The starting design was an antibody Fv modelled against cerato-platanin from Ceratocystis fimbriata f. sp. platani, with both of its chains resting on a surface made mostly of loops. All structures and statements about binding here came from computation, not experiment.

Target sequence: VSISYDPIYAADLSMGSVACSNGDHGLMAQYPTLGEVPGFPNVGGIPDIAGWDSPSCGTCWKVTIPNGNSIFIRGVDSGRGGFNVNPTAFTKLVGSTEAGRVDNVNYVQVDLSNCINGAN

Starting design: VH: QVQLVQSGAEVKKPGASVKVSCKASGYTFTDSMMHWVRQAPGQGLEWMGRIIASSGMTKYAPRLQDRVTMTRDTSTSTVYMELSSLRSEDTAVYYCARMLLNPDHTDFGIDYWGQGTTVTVSS VL: DVVMTQSPLSLPVTLGQPASISCKSSQSLYGRYGPAFLNWFQQRPGQSPRRLIYKASNRSSGVPDRFSGSGSGTDFTLKISRVEAEDVGVYYCMQDFRFPYTFGQGTRLEIK

Backbone model:
């Protein structure tokens, strides 16, 4: 899969606007804004979230790019077949936003504590 | 039937504080957050902030953050909004407004409003 | 803050005729998923606001079908197909996409 970024994933974003909004697996009841989600700014769309109320909402993923660098991303939205993350998280992983997208990333689900530690 | 019943009108002097209550009924109070919105005479609507009924966690409009406090009492299904250091420009009708946190996917947002509480700040 | 701009601010309408109110946002109200986060409220004289439309085009329960909402990009419209006497009041758009939530200035609808 690939990883890209989207400035839409800022702290002030209503959680109502993402796939992990309400429902049985939503995050909005606990965290009405994206900035309130434990793990922010390392959040975004992930491949395993296909749509609204996915069982994969709130799960943590280790994403590794071809050069070996990795980051932990907490899923809050549909990635539409890939990762689409906060620009700060993308910059931590890739070094800049200039490329816009990195292909051939590897990913694996990890324990949630990896996404929460060191976050806001 | 959903109802949001607010406390009565208040007249205050500049520098004082006011505390407005909003009692909810007809739904599960802890499944919601309560927004506060005010309307100065002849003016439009201004969002002040909100409180999550279950946790008591708040978020306030930056313009008001240093003067507004919201609390709730889950045993009485009541939220409170307190505005301190009142000025004449705080004269307004103050509304509480409900947002359910777990409705169906497409029907969320502010849906029901209290009757309003007139706060008049005059010397 | 997202700025919401309504037009017209005053809307005299002949009873039984259509009415149209515009609302423009200073930035997109669309996430990567789902419809725009744009709401319409009606405030009748002396009353609290009442929600008419949520998510740009969804009518709230109990709202007559003569009310409809639409939009694309940053431009949104509330339409009343046949204005009735009870429709007198002020209409507000509101965005709930980004904090703080913000309202348009309001459009006063009157029967002429």

Residues are numbered sequentially along each chain. The heavy chain surrounded target Pro32 and reached Asn22 and Met28 with CDR-H3. The light chain lay along target Ile8 to Ser17. Salt bridges joined heavy-chain Arg50 to target Glu36, and light-chain Arg32 and Arg98 to target Asp6 and Asp12, respectively. Each variant was compared with its parent, the best design up to that point.

Light-chain Tyr30Gln replaced a CDR-L1 ring that only grazed target Ile8. The variant scored far below the parent. Gln30 made no steady contact, and nearby light-chain Arg32 left target Tyr9 and paired with Asp77, suggesting that the tyrosine helped position the loop in this background.

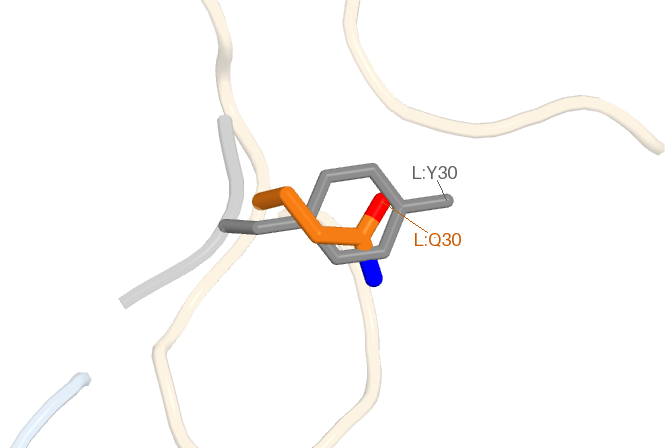
Light-chain Tyr30Gln, with the old side chain gray and the new one orange; target residues, blue in other close-ups, are too distant to appear. These views use one predicted model apiece and draw its polar contacts as dashes; the text goes by what most predictions agree on, which may be fewer bonds.

Heavy-chain Asp104Tyr changed a CDR-H3 residue that had a backbone hydrogen bond to target Asn22. It was predicted to be harmless but brought no gain, and the parent was retained. The tyrosine lay against target Asp24 and hydrogen-bonded to it, perhaps trading one interaction for another of similar worth.

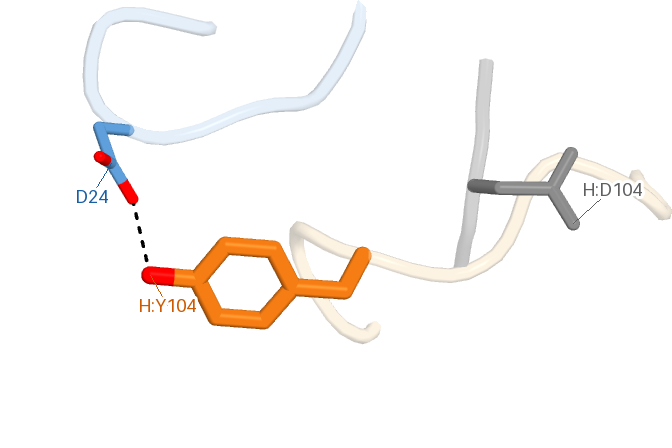
Heavy-chain Asp104Tyr beside target Asp24.

Heavy-chain Phe108Asn + light-chain Tyr33Trp + Asp96Ser altered a ring seated on target Gly16, Asn22 and Met28, along with two residues in only marginal contact. This variant was far less likely to bind, by the model, and could not be placed reliably. Loss of the phenylalanine's nonpolar packing was a plausible cause, although no mutation was isolated.

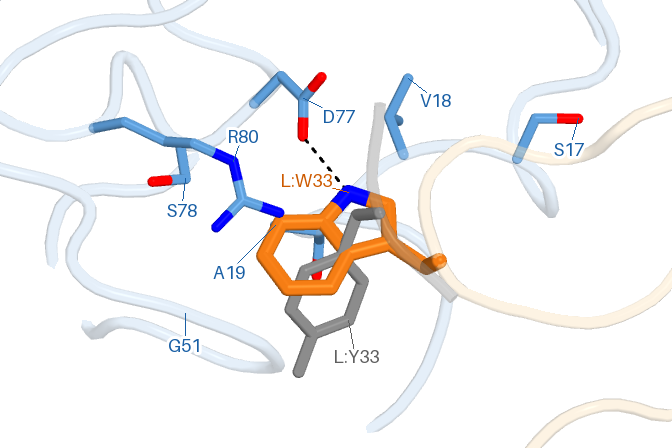
Light-chain Tyr33Trp near target Ser17, Val18, Asp77 and Arg80.

Heavy-chain Met33Leu changed the CDR-H1 residue resting on target Pro32. It was expected to hurt. Leucine still touched the proline, but heavy-chain Arg50 no longer did, so a branched side chain may have fitted this shared space less well than flexible methionine.

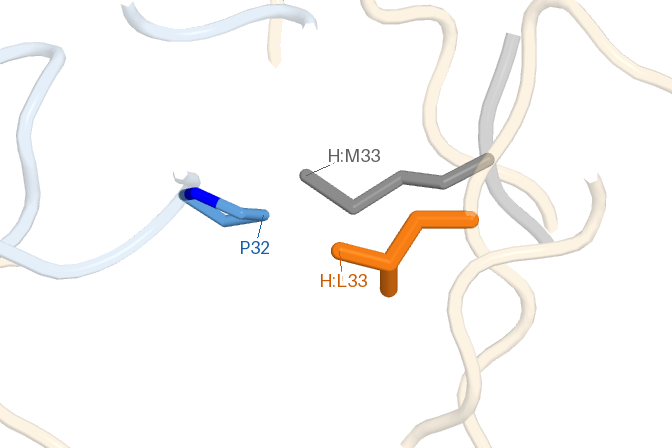
Heavy-chain Met33Leu beside target Pro32.

Heavy-chain Asp104Tyr + light-chain Tyr30Gln + Phe37Leu combined two earlier mutations with replacement of a CDR-L1 ring lying on target Gly16 and Ser17. The variant scored far above the parent and replaced it. Leu37 kept both contacts, Tyr104 again engaged target Asp24, and light-chain Tyr33 gained packing against target Val18. The smaller leucine may have let CDR-L1 settle differently, but it was never tested alone. A mutation predicted to be very harmful by itself, Tyr30Gln, was thus carried forward in a favorable combination.

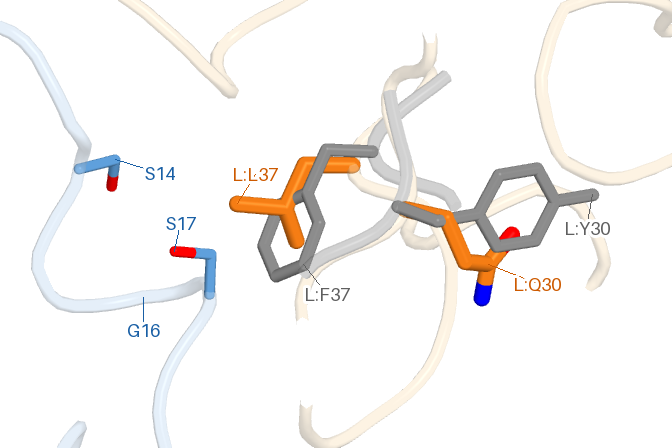
Light-chain Phe37Leu + Tyr30Gln with target Ser14, Gly16 and Ser17.

Light-chain Asp96Gly removed a CDR-L3 side chain at a position that just brushed target Ser14. The mutation was predicted to be harmful. That faint contact persisted, so the cost may have come indirectly, through the extra flexibility that glycine gives a loop.

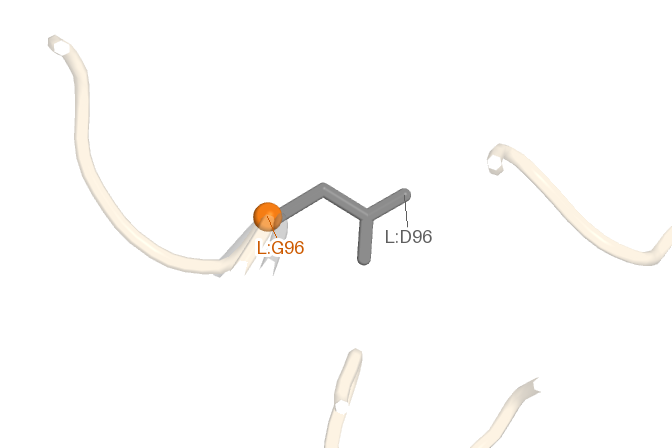
Light-chain Asp96Gly, with no target residue near enough to be drawn.

Heavy-chain Ile52His + Pro103Asn + light-chain Arg98Phe changed residues that contacted target Pro32, Gly23 and Asp12, respectively; the arginine also hydrogen-bonded to the backbone of target Ile8. The combination was predicted to be severely damaging, and no dependable binding geometry emerged. Phenylalanine could supply neither of the arginine's polar interactions, which offered one explanation, though the heavy-chain mutations may have contributed.

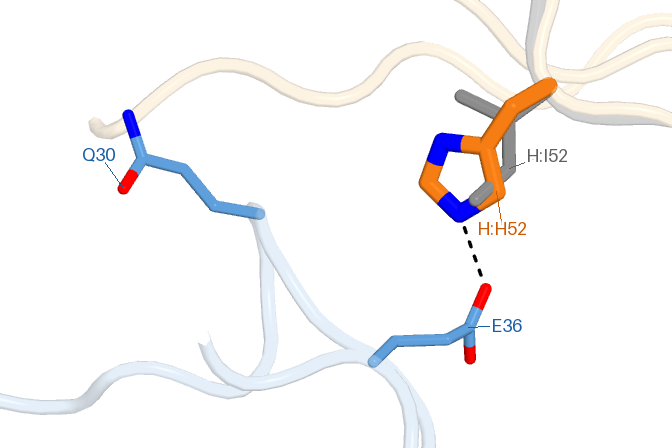
Heavy-chain Ile52His near target Gln30 and Glu36, with the old binder overlaid on the new pose.

Heavy-chain Pro103Asn + light-chain Arg98Lys revisited the contacts with target Gly23 and Asp12, this time conserving the positive charge. It scored below the parent. Lysine kept the salt bridge but lost the bond to target Ile8, while Asn103 made a backbone hydrogen bond to target Asn22 instead of Gly23. Arginine's broad guanidinium group probably served two partners better than a single amine could, but the two mutations were not separated.

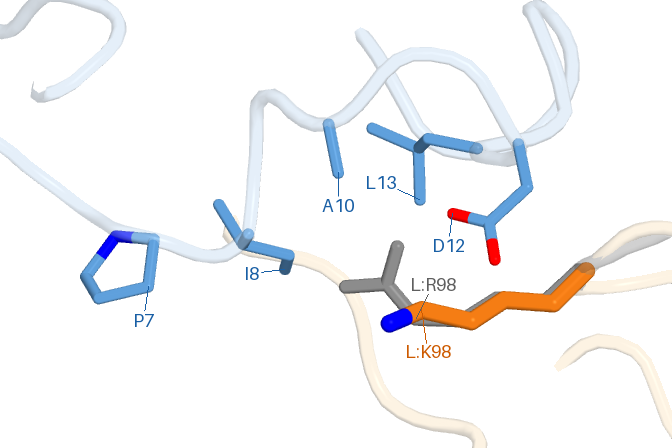
Light-chain Arg98Lys near target Ile8, Asp12 and Leu13.

In heavy-chain Pro103Thr + light-chain Tyr33Trp, the proline had touched target Gly23, and the tyrosine had lain against target Val18, Ala19, Gly51 and Trp52. The pair was predicted to be tolerated, without benefit, and was not kept. Tryptophan added target Ser78 but lacked the tyrosine's hydrogen bond to the Trp52 backbone, and threonine touched Gly23 without the backbone bond. Added packing may have balanced the lost bonds.

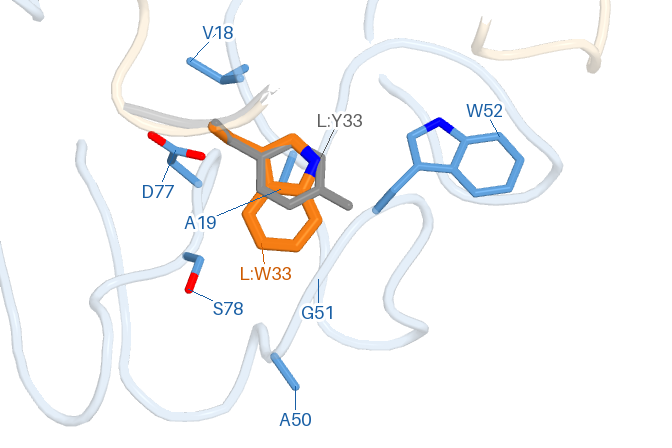
Light-chain Tyr33Trp among target Val18, Ala19, Gly51, Trp52 and Ser78.

Heavy-chain Pro103His + light-chain Phe99Tyr changed the same Gly23 contact and a CDR-L3 residue bonded, backbone to backbone, with target Asp12. The variant scored level with the parent, which stayed. His103 hydrogen-bonded to target Asp24 and Tyr99 reached target Thr33, but heavy-chain Tyr104 and Lys59 lost those respective partners. The contacts appeared mostly to have changed hands.

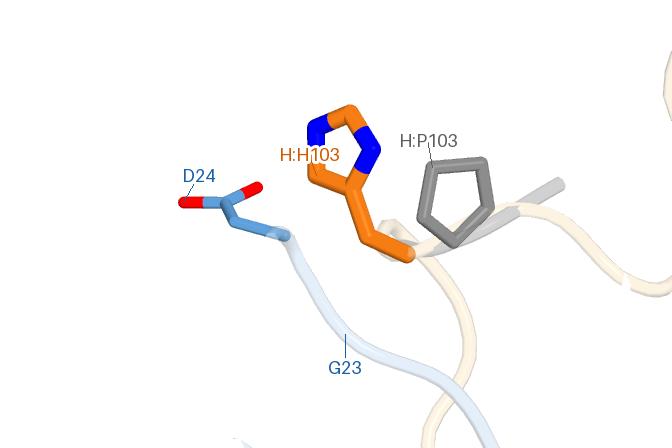
Heavy-chain Pro103His beside target Gly23 and Asp24.

Heavy-chain Met33Leu + Pro103Ile put branched aliphatic residues at the contacts with target Pro32 and Gly23. This was expected to hurt slightly. Leu33 still met Pro32, while Ile103 kept the backbone bond to Gly23 but lost the packing. The direction agreed with Met33Leu alone, leaving the isoleucine's share uncertain.

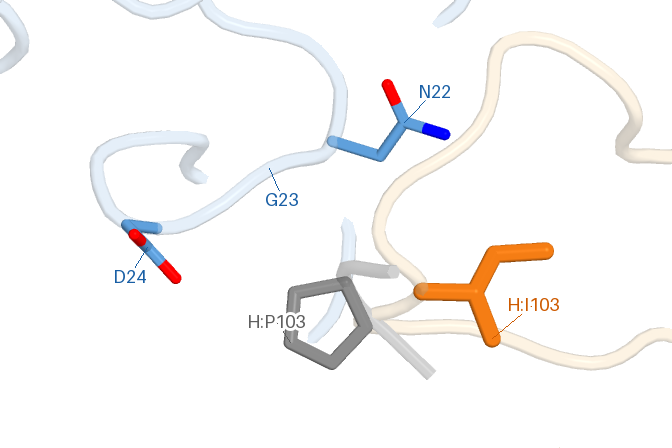
Heavy-chain Pro103Ile with target Asn22, Gly23 and Asp24.

Light-chain Tyr33Met + Arg98Phe replaced the ring beside target Val18 and Trp52 and the arginine linking target Ile8 and Asp12. By the model, binding became far less likely, and the Fv had no reliable placement. Both variants containing Arg98Phe fared this way, consistent with a need for the salt bridge, although each carried other changes.

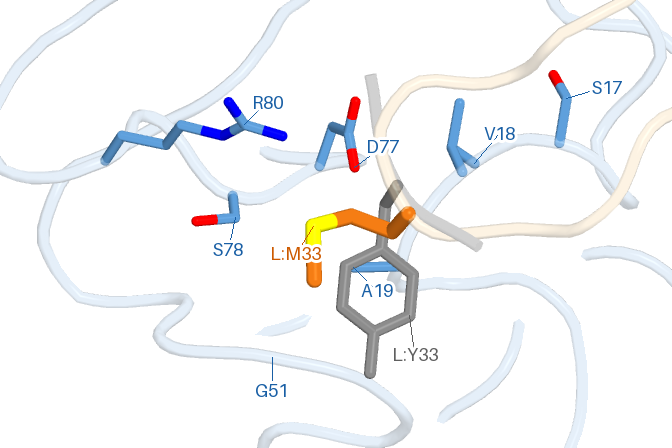
Light-chain Tyr33Met near target Val18, Ala19, Gly51 and Ser78.

Heavy-chain Phe108His + light-chain Phe97Gln + Phe99His made three phenylalanine sites more polar. Phe108 had covered target Gly16, Asn22 and Met28, Phe97 had covered target Ile8, Leu13 and Ser17, and Phe99 had bonded to the Asp12 backbone. The variant was predicted to be damaging. The backbone bonds at both light-chain sites survived, but His108 packed only against Met28 and Gln97 only against Leu13. Reduced nonpolar coverage was the likely cost.

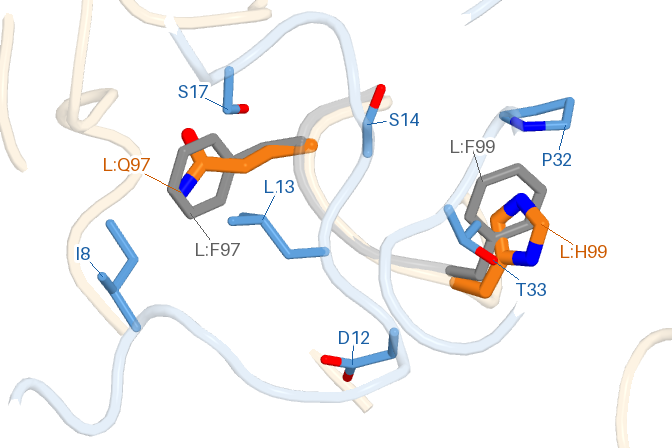
Light-chain Phe97Gln + Phe99His with target Ile8, Asp12, Leu13, Ser14 and Thr33.

Heavy-chain Met57Arg + Pro103Lys added positive charges at a CDR-H2 position with no stable contact and at the position against target Gly23. The pair was predicted to be advantageous and became the parent. Arg57 formed a salt bridge with target Glu36 and a hydrogen bond to the Gln30 backbone. Lys103 preserved both Gly23 interactions and paired with target Asp24. Charge complementarity probably explained the gain, though neither mutation could be credited alone.

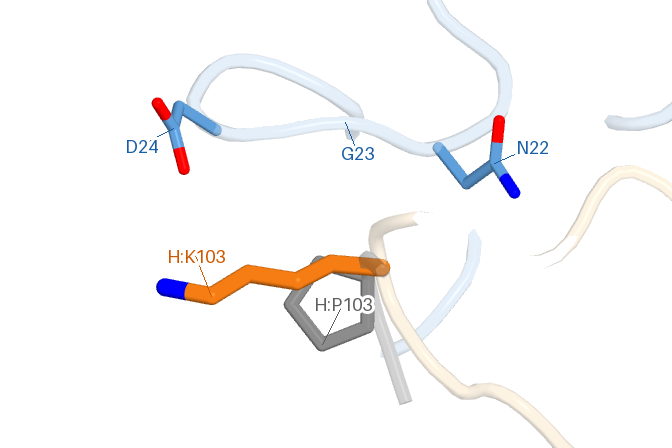
Heavy-chain Pro103Lys with target Asn22, Gly23 and Asp24.

Heavy-chain His105Tyr changed a CDR-H3 residue with a backbone hydrogen bond to target Asn22. It was predicted to be neutral and was not carried forward. The bond remained, suggesting little dependence on which ring was present. New light-chain contacts may have offset the loss of the salt bridges from heavy-chain Arg57 and Lys103.

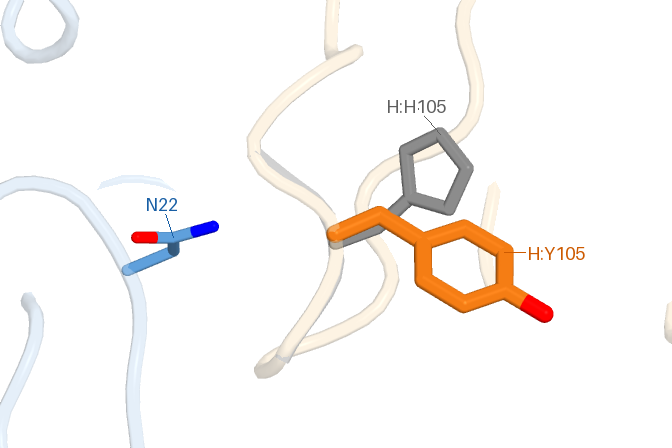
Heavy-chain His105Tyr beside target Asn22.

Light-chain Phe99Leu replaced a residue whose only steady contact was the backbone bond with target Asp12. It was expected to help slightly and was kept. Leucine retained that bond and touched target Thr33, while heavy-chain Lys59 came to rest against target Glu36. A compact nonpolar side chain may have fitted a little better, since tyrosine and histidine had also reached Thr33 in variants that brought no gain.

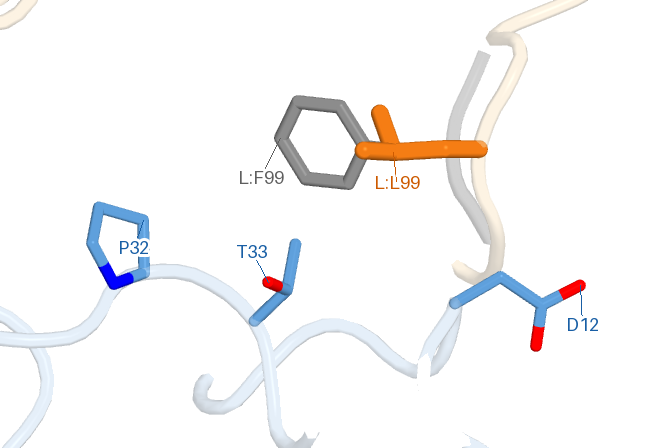
Light-chain Phe99Leu with target Asp12, Pro32 and Thr33.

This variant was the best overall, scoring far above the starting design with a confidently predicted interface. It carried heavy-chain Met57Arg + Pro103Lys + Asp104Tyr and light-chain Tyr30Gln + Phe37Leu + Phe99Leu.

Final design: VH: QVQLVQSGAEVKKPGASVKVSCKASGYTFTDSMMHWVRQAPGQGLEWMGRIIASSGRTKYAPRLQDRVTMTRDTSTSTVYMELSSLRSEDTAVYYCARMLLNKYHTDFGIDYWGQGTTVTVSS VL: DVVMTQSPLSLPVTLGQPASISCKSSQSLQGRYGPALLNWFQQRPGQSPRRLIYKASNRSSGVPDRFSGSGSGTDFTLKISRVEAEDVGVYYCMQDFRLPYTFGQGTRLEIK

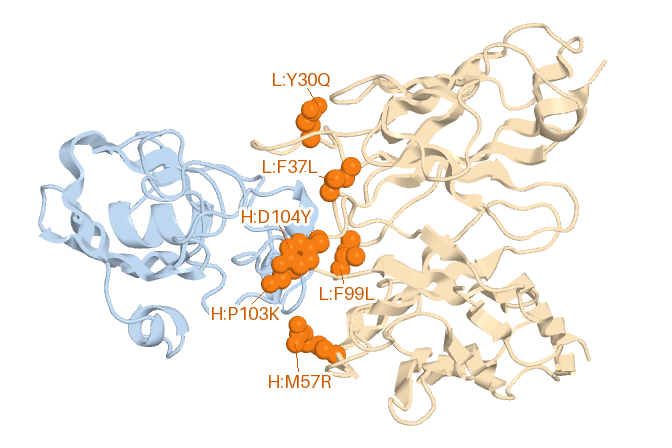
The final complex, with the target pale blue, the binder pale orange and the side chains that differ from the start as orange spheres.

Overall, the predictions favored positive side chains facing the target's acidic residues: light-chain Arg98 at Asp12, heavy-chain Lys103 at Asp24, and heavy-chain Arg50 and Arg57 at Glu36. Between these, they favored nonpolar packing, with heavy-chain Phe108 over target Gly16 and Met28, light-chain Phe97 over target Ile8 and Leu13, and heavy-chain Met33 against target Pro32. Leucine sufficed at light-chain positions 37 and 99, while heavy-chain positions 104 and 105 each accepted either residue tried.

The changes to avoid were leucine at heavy-chain 33, glycine at light-chain 96 and, on the evidence of combined mutations, loss of light-chain Arg98 or polar replacements for the two packing phenylalanines. Glutamine at light-chain 30 was favored only alongside light-chain Leu37 and heavy-chain Tyr104, so the predictions supported keeping those three together.